The target is a 2'-5' RNA ligase family protein from Spirosomataceae: MAGVDFGQTDLFGAVPVRCEYYPVLLPDEAGLTEIADIYRLLTDLGVKPSQLTKLSHVSIDGVVCPENDERVTMAIRNFLSTQQPLLIEFSELGYFPGRGGLTLKLGIANSEAIKDFNKEFMTAIGGKVTKLPDLHLTLARYVSSEIWDKMKDTEINLRHCLCSSVAIYKKEYKAKGAYQVSGKVNFGETNF

The starting nanobody, numbered sequentially along its chain: EVQLVESGGGTVQPGGSLRLSCEVSGTTFGIDQLGWDRQAPGKQRELVATIIIRRIPYYADSVKGRFAISRDKDKNTVYLEMNNLKPEDTAVYYCDVSQPDIFGDGPIHSWGQGTQVTVSS

Co-folded model of the target and the binder:
């Protein structure tokens, strides 16, 4: 069947494939400007552009459901239209160990507020709430221990930012390959 | 997908100048690095310049002070102003877009068809 449902084979004809829809919190423009100062420091120390995070974000939970980009985006838009931009308070610079080097990150000091937001968000869109250990914003990957030794005591001026939008990443459930962008949704009131 | 169209290449004498343009179209959401690579005959492709996080120019050591990268804020167009060109700058120049893989470590690059820059007396 070339895109035509076989209704008599199940409840709704052909069953739509299941997809992962994975929203990520995006800093506002002021936050990105502050993150850029950190990136300048890192590149001055020898970190290559290819090692820097390509989309600054904070990851939270998501939803696995039958494919319907418009329904998922609308559910996210409906929830976020009632929400003010989310305050992220950063803790110290740190790292996760990784294959080929360290993953530098900023920890999140107000993680309980983000987890509370995540619970409401996932409830609104039918997502699964997880524990969200180690909420963070990744800065760079494959960083040498020598660069970390120079960075670890460096004063970072970025203490907080507002996340004012969500990017929606999508992948067919259990498929290989990269997530694709399926949408972006702003926080707060959206006029007609 | 992302489509990249380079223009502005040509032949100049040493010390001359050229301005390259790259128009980026298609699905461009989430692109935070946009810049230029080059490949000279018999050599590996190398980074020339890129704009990191839509804000910070970054240059290879070989072109610092001679090349300037800029981006049109209202359009998805990136420019490379090349001054004081040297024979060593002869190469095919490619517009380069890095797309994020939020769960992976490696960027997914897209390149255009390239534009030839030749510096010869």
């Amino acid at each position: 069947m070339a895109g035509v449902d076989f209704g008599q084979t199940d409840l709704f004809g052909a069953v739509p494939v299941r997809c992962e829809y994975y929203p990520v919190l995006l800093p506002d423009e002021a936050g990105l400007t502050e993150i850029a100062d950190i990136y300048r420091l890192l590149t001055d120390l020898g970190v290559k552009p290819s090692q820097l995070t390509k989309l600054s974000h904070v990851s939270i939970d998501g939803v696995v459901c039958p494919e319907n980009d418009e329904r998922v985006t609308m559910a996210i838009r409906n929830f976020l239209s009632t929400q003010q931009p989310l305050l992220i308070e950063f803790s110290e610079l740190g790292y996760f160990p990784g294959r080929g080097g360290l993953t530098l990150k900023l920890g999140i000091a107000n993680s309980e507020a983000i987890k509370d937001f995540n619970k409401e968000f996932m409830t609104a869109i039918g997502g699964k709430v997880t524990k969200l250990p180690d909420l963070h914003l990744t800065l760079a990957r494959y960083v040498s221990s020598e660069i970390w030794d120079k960075m670890k005591d460096t004063e970072i001026n970025l203490r907080h930012c507002l996340c004012s939008s969500v990017a929606i990443y999508k992948k067919e459930y259990k498929a290989k390959g990269a997530y694709q962008v399926s949408g972006k949704v702003n926080f707060g009131e959206t006029n007609f | 997908e992302v489509q990249l169209v380079e223009s502005g290449g040509g032949t100049v004498q040493p010390g001359g100048s050229l301005r390259l343009s790259c128009e980026v179209s298609g699905t461009t959401f989430g692109i935070d690095q946009l810049g230029w690579d080059r490949q000279a005959p018999g050599k590996q492709r190398e980074l020339v310049a890129t704009i990191i996080i839509r804000r910070i120019p970054y240059y290879a050591d070989s072109v610092k002070g001679r090349f300037a990268i800029s981006r049109d804020k209202d359009k998805n167009t990136v420019y490379l102003e090349m001054n004081n060109l040297k024979p060593e700058d002869t190469a095919v120049y490619y517009c380069d877009v890095s797309q994020p893989d939020i769960f992976g470590d490696g960027p997914i690059h897209s390149w255009g068809q390239g534009t030839q820059v030749t510096v010869s007396s």

All structures and binding outcomes here are computed predictions, with no experiments behind them.

What does F29L/D32S/I56F do to the starting design?

Result: It is predicted to improve binding, and becomes the best design so far. In CDR2, I56 touched target A36 and R40, whereas the broader F56 ring covers Y39, R40, T43 and L52. Both edited CDR1 residues lose their contacts, but the binder resettles and its I31 reaches target L55, A167 and V181. The ring plausibly helps, though no edit is isolated.

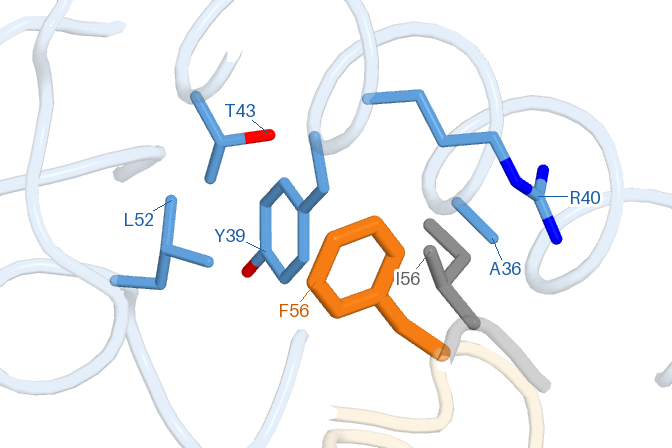
I56F beside target Y39, R40, T43 and L52, with the old side chain gray, the new one orange and target residues blue. Here and below, any dashes link polar atoms that lie close in one sampled model; the text goes by what most predictions agree on, which may be fewer bonds.

What about R55Y in CDR2?

Result: Predicted affinity is about the same, and the edit is not kept. Tyrosine trades arginine's salt bridge to target E29 for a hydrogen bond and still lies against L32 and T33, which may explain the even exchange.

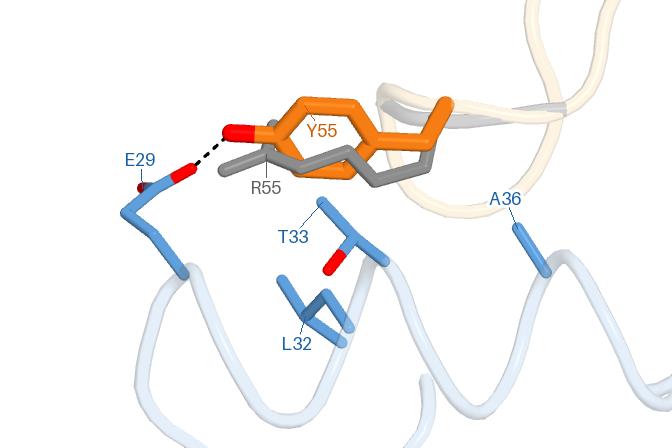
R55Y with target E29, L32, T33 and A36.

How does P100Y in CDR3 fare?

Result: It is inferior by the score and is dropped. Tyrosine retains proline's contact with target K54, but loses L55 and a backbone hydrogen bond to Y169. The binder also moves, costing its I31 the hydrophobic patch it had gained.

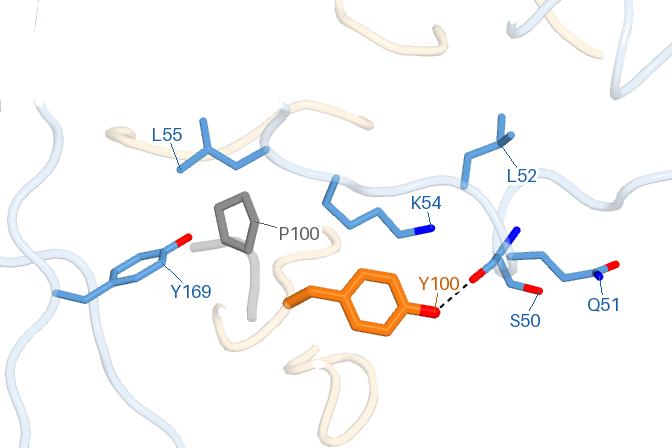
P100Y with target K54, L55 and Y169.

What happens with I52F/I102P?

Result: The pair is expected to reduce affinity sharply, and no reliable complex emerges. Binder I52 sat against target Y39, P49 and K54, and I102 against V24, L55, H57 and Y169. A bulkier ring or a backbone-constraining proline could disturb either fit.

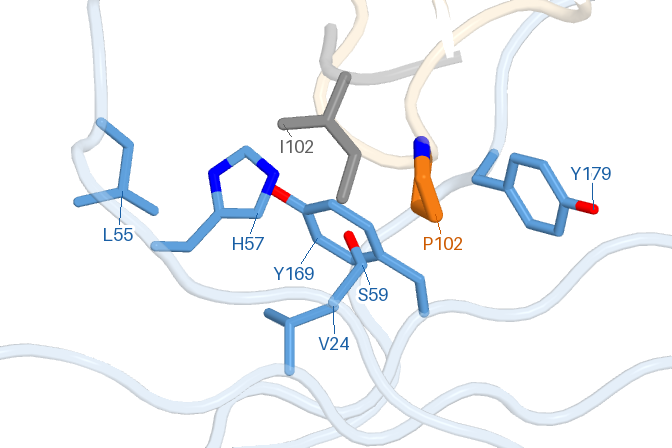
I102P with target V24, L55, H57 and Y169.

Where does T28S/D105G lead?

Result: It is predicted to impair binding and is set aside. Binder position 28 lets go of target K184, and position 105 of G177 and A178. Binder I31 loses contacts too, so the cost may lie partly in a looser CDR1.

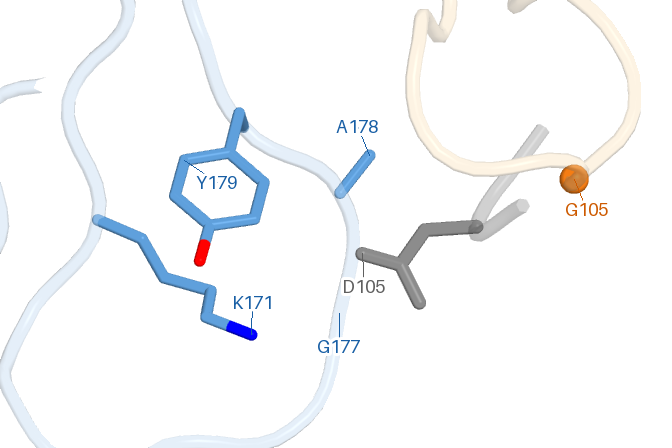
D105G with target G177, A178 and Y179.

How does R54K/F56L/P100L compare?

Result: It is far inferior by the score, with no dependable placement on the target. The edits alter the binder's R54 salt bridge to target E29, its F56 ring and the proline beside target K54 and L55. Their effects cannot be separated.

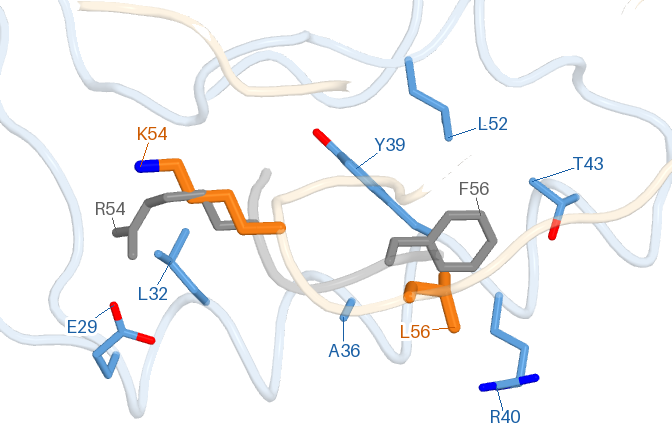
F56L and R54K with target E29, Y39, R40 and T43.

What comes of T28V/F56L/I108P?

Result: A large drop in affinity is expected, and the binding mode is uncertain. Binder T28 had touched target K184, and I108 had touched A178 and Q180. Leucine at 56 stays hydrophobic but lacks a flat aromatic face, one possible cause among the edits.

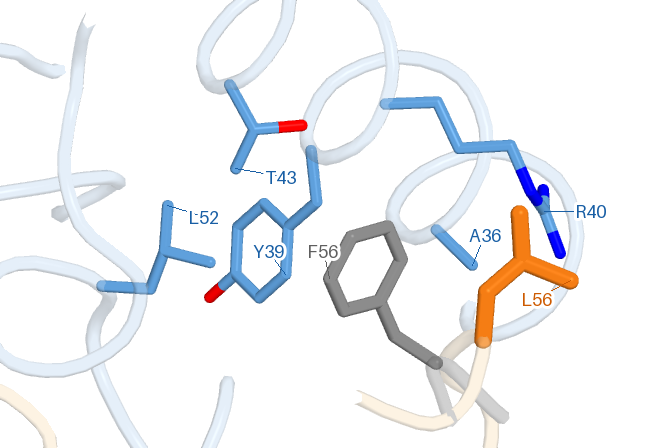
F56L laid onto the earlier pose, near target Y39, R40, T43 and L52.

And T28L/F56N?

Result: Binding is predicted to be badly impaired, with no trustworthy structure. Small, polar asparagine seems a poor cover for target Y39 and L52. Every replacement of binder F56 has come with other edits, however, here one beside target K184.

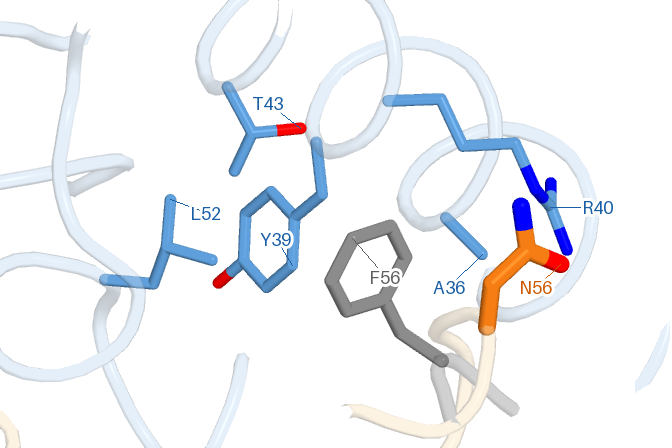
F56N laid onto the earlier pose, near target Y39, R40, T43 and L52.

What is the effect of L29S/R55S/F103L?

Result: The score rates it far inferior, and its position on the target is unresolved. Binder L29 had no lasting contact to lose. Serine at 55 is probably too short to span target E29, L32 and T33, while position 103 gives up a ring that met Y22, Y169 and Y179.

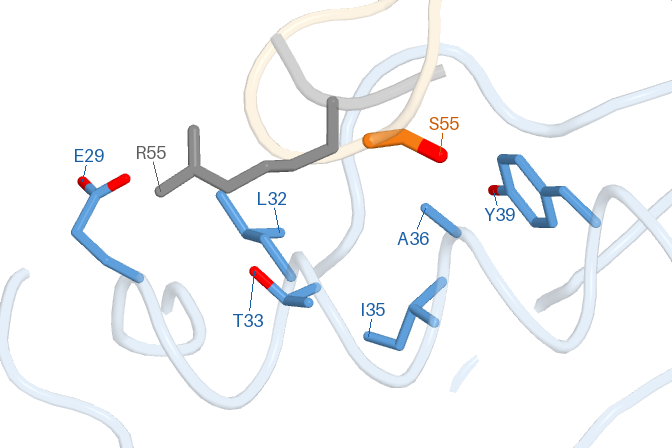
R55S laid onto the earlier pose, near target E29, L32 and T33.

How about I53Y/Q99A?

Result: It is expected to reduce affinity greatly. Binder Y53 forms hydrogen bonds with target T53 and S56, but abandons I35 and A36, which isoleucine touched. Position 99 loses its hydrogen bond to the target's V181 backbone, and binder I31 loses contacts as the nanobody moves. The new polar bonds apparently do not compensate.

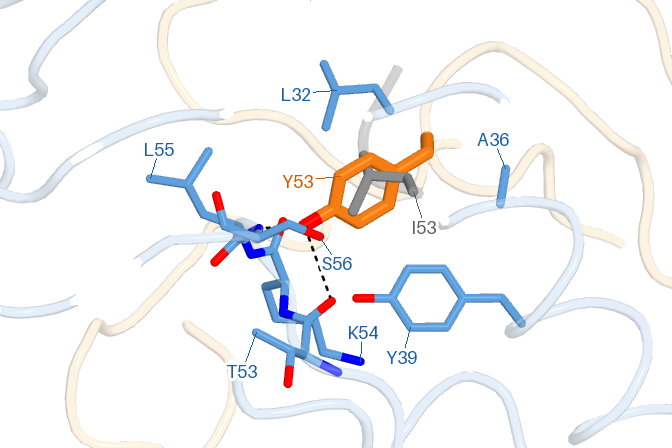
I53Y with target L32, Y39, T53 and S56.

What happens when R55Y/D105G are combined?

Result: The pair is predicted to improve binding and becomes the best design so far. Binder Y55 again hydrogen-bonds to target E29, and its backbone now bonds to R40. G105 makes no lasting contact, while binder Q99 reaches target Q180. Since R55Y alone was neutral, glycine appears to help in this setting, perhaps by letting CDR3 relax.

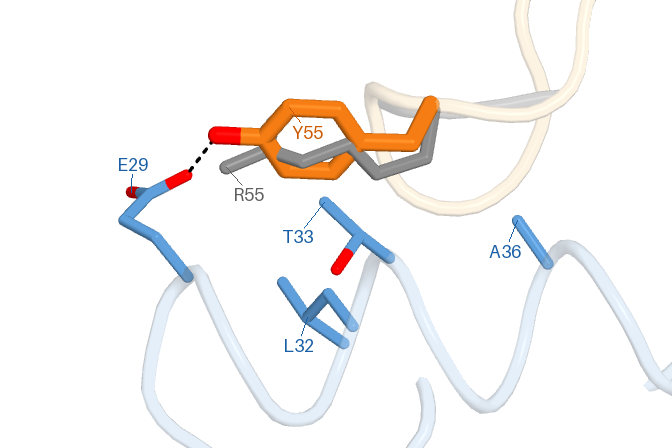
R55Y with target E29, L32, T33 and A36.

What does P100Y do on this background?

Result: It is superior by the score and is carried forward. Tyrosine again touches target K54 and gives up L55, but now the backbone hydrogen bond to Y169 survives. Binder D101 also gains target A178 and Y179, although Q99 and I102 shed some contacts. The edit's value evidently depends on R55Y/D105G, which may let the loop accommodate the ring.

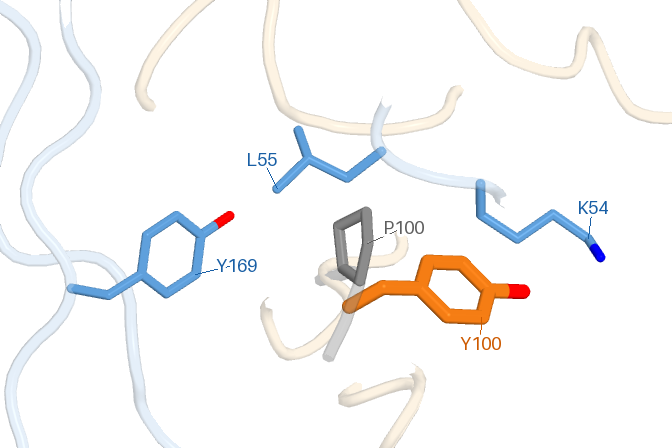
P100Y with target K54, L55 and Y169.

How does Q33D/I108Y perform?

Result: It is predicted to impair binding severely. Binder D33 gains a salt bridge to target K54, but Y108 loses isoleucine's contact with Q180. The binder repositions, and its I52 leaves target Y39 and K54. An attractive charge pair does not guarantee a better overall fit.

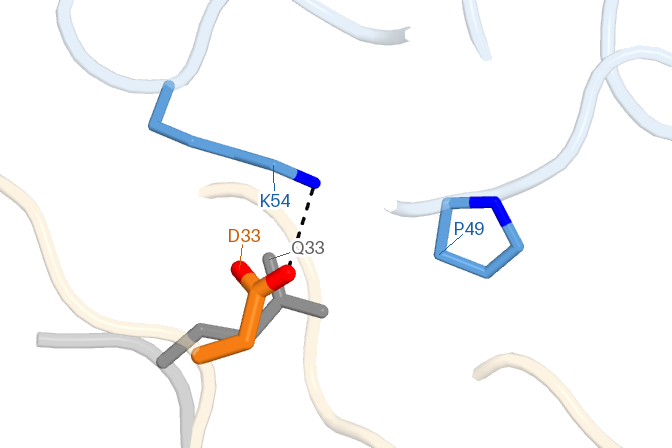
Q33D near target P49 and K54, with the old binder laid onto the new pose.

What follows from L34V/F103R?

Result: Affinity is expected to fall steeply, and no convincing complex is found. Binder L34 made no persistent target contact, though it may support the fold. Position 103 swaps the ring resting against target Y179 for a flexible, charged chain.

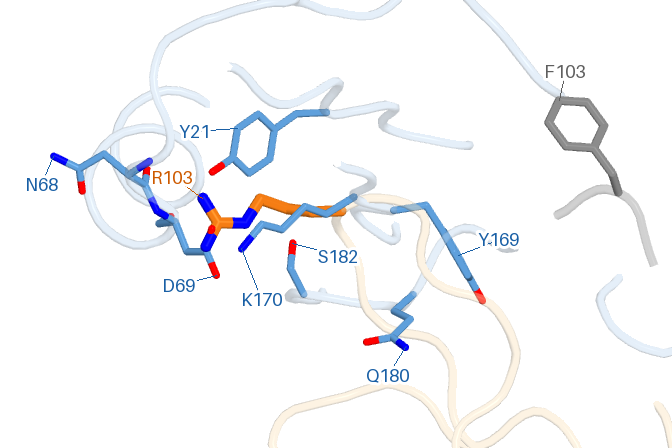
F103R laid onto the earlier pose, with target Y21, Y169, K170 and Q180.

What about F103R/G104T?

Result: This is far inferior by the score, again without a reliable structure. Besides the ring lost next to target Y179, replacing binder G104 could restrict the loop's backbone, even though that glycine had no regular target partner.

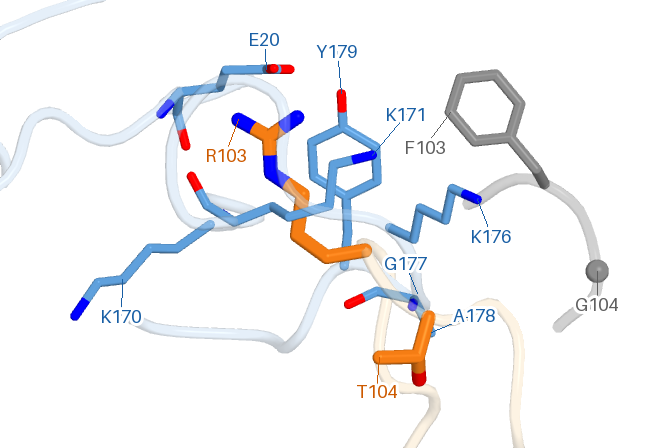
F103R/G104T laid onto the earlier pose, near target K176, A178 and Y179.

Where does I53A/Q99A/Y100W land?

Result: It is predicted to impair binding heavily. Binder A53 loses isoleucine's contacts with target I35, A36 and Y39, leaving a backbone bond to K54. W100 still meets target K54 but lacks the bond to Y169, and A99 gives up only a faint contact. Lost hydrophobic coverage is a plausible contributor.

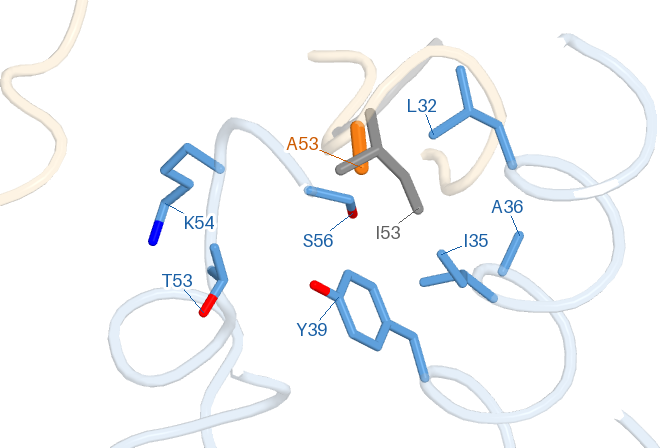
I53A with target I35, A36, Y39 and K54.

What does L29F/Y100D change?

Result: It is expected to reduce affinity substantially. Binder D100 touches target T53 and bonds to the K54 backbone, but the hydrogen bond to Y169 disappears. Binder position 29 likewise loses its backbone bond to target K184. Either loss could matter.

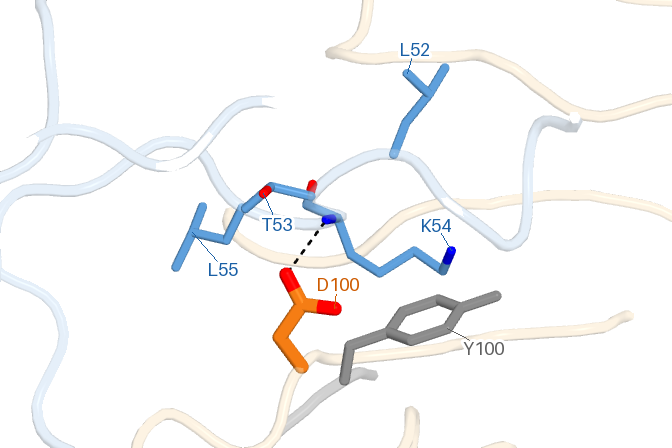
Y100D with target T53, K54 and L55.

What does F103R do alone?

Result: It is far inferior by the score. Arginine still reaches target Y179, and binder I102 loses V24, a modest change that hardly explains so large a drop. A charged chain probably substitutes poorly for the ring here, and this edit could account for both earlier F103R outcomes.

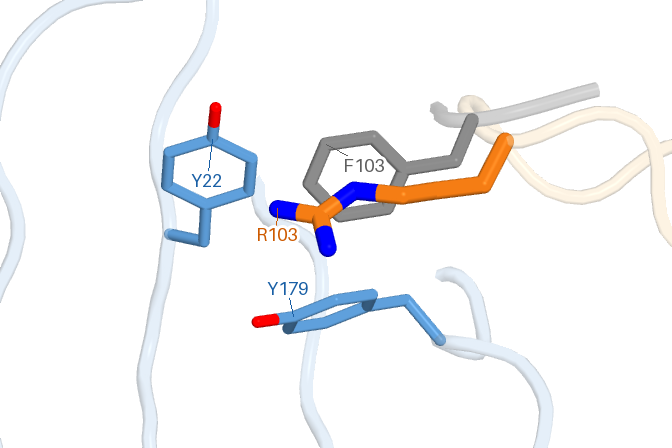
F103R with target Y22 and Y179.

The best design overall carries F29L/D32S/R55Y/I56F/P100Y/D105G. It is far superior to the start by the score, and its interface is predicted with confidence.

Its sequence: EVQLVESGGGTVQPGGSLRLSCEVSGTTLGISQLGWDRQAPGKQRELVATIIIRYFPYYADSVKGRFAISRDKDKNTVYLEMNNLKPEDTAVYYCDVSQYDIFGGGPIHSWGQGTQVTVSS

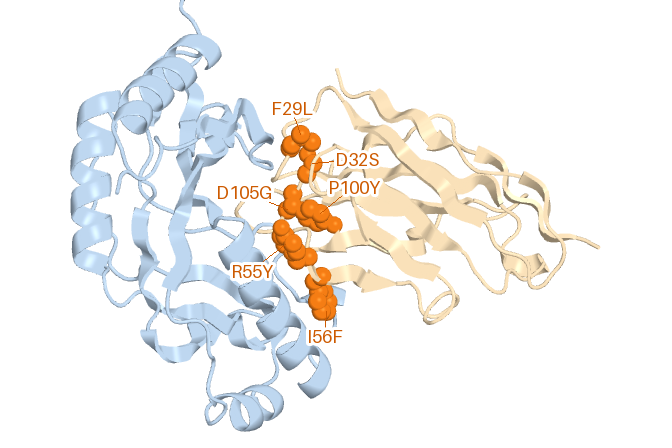
The final complex, with the target pale blue, the binder pale orange and side chains that differ from the start as orange spheres.

The predictions favor hydrophobic coverage of the target's helical face by CDR2: isoleucines at binder positions 52 and 53, and phenylalanine at 56 against target Y39, R40, T43 and L52. Target E29 takes salt bridges from binder R54 and framework R71, while position 55 accepts arginine or tyrosine.

On the target's strands, they favor binder I31 against A167, V181 and K184, and I102 against V24 and Y169. Binder F103 beside target Y179 has the most direct support from a single edit. Tyrosine at binder position 100 is favored with Y55 and G105 in place, where its backbone bond to target Y169 holds.

The predictions argue against arginine at binder position 103. Less firmly, because the edits came in groups, they discourage shrinking F56, resizing I53, introducing proline at 102 or 108, and gaining polar bonds at the expense of the existing hydrophobic fit.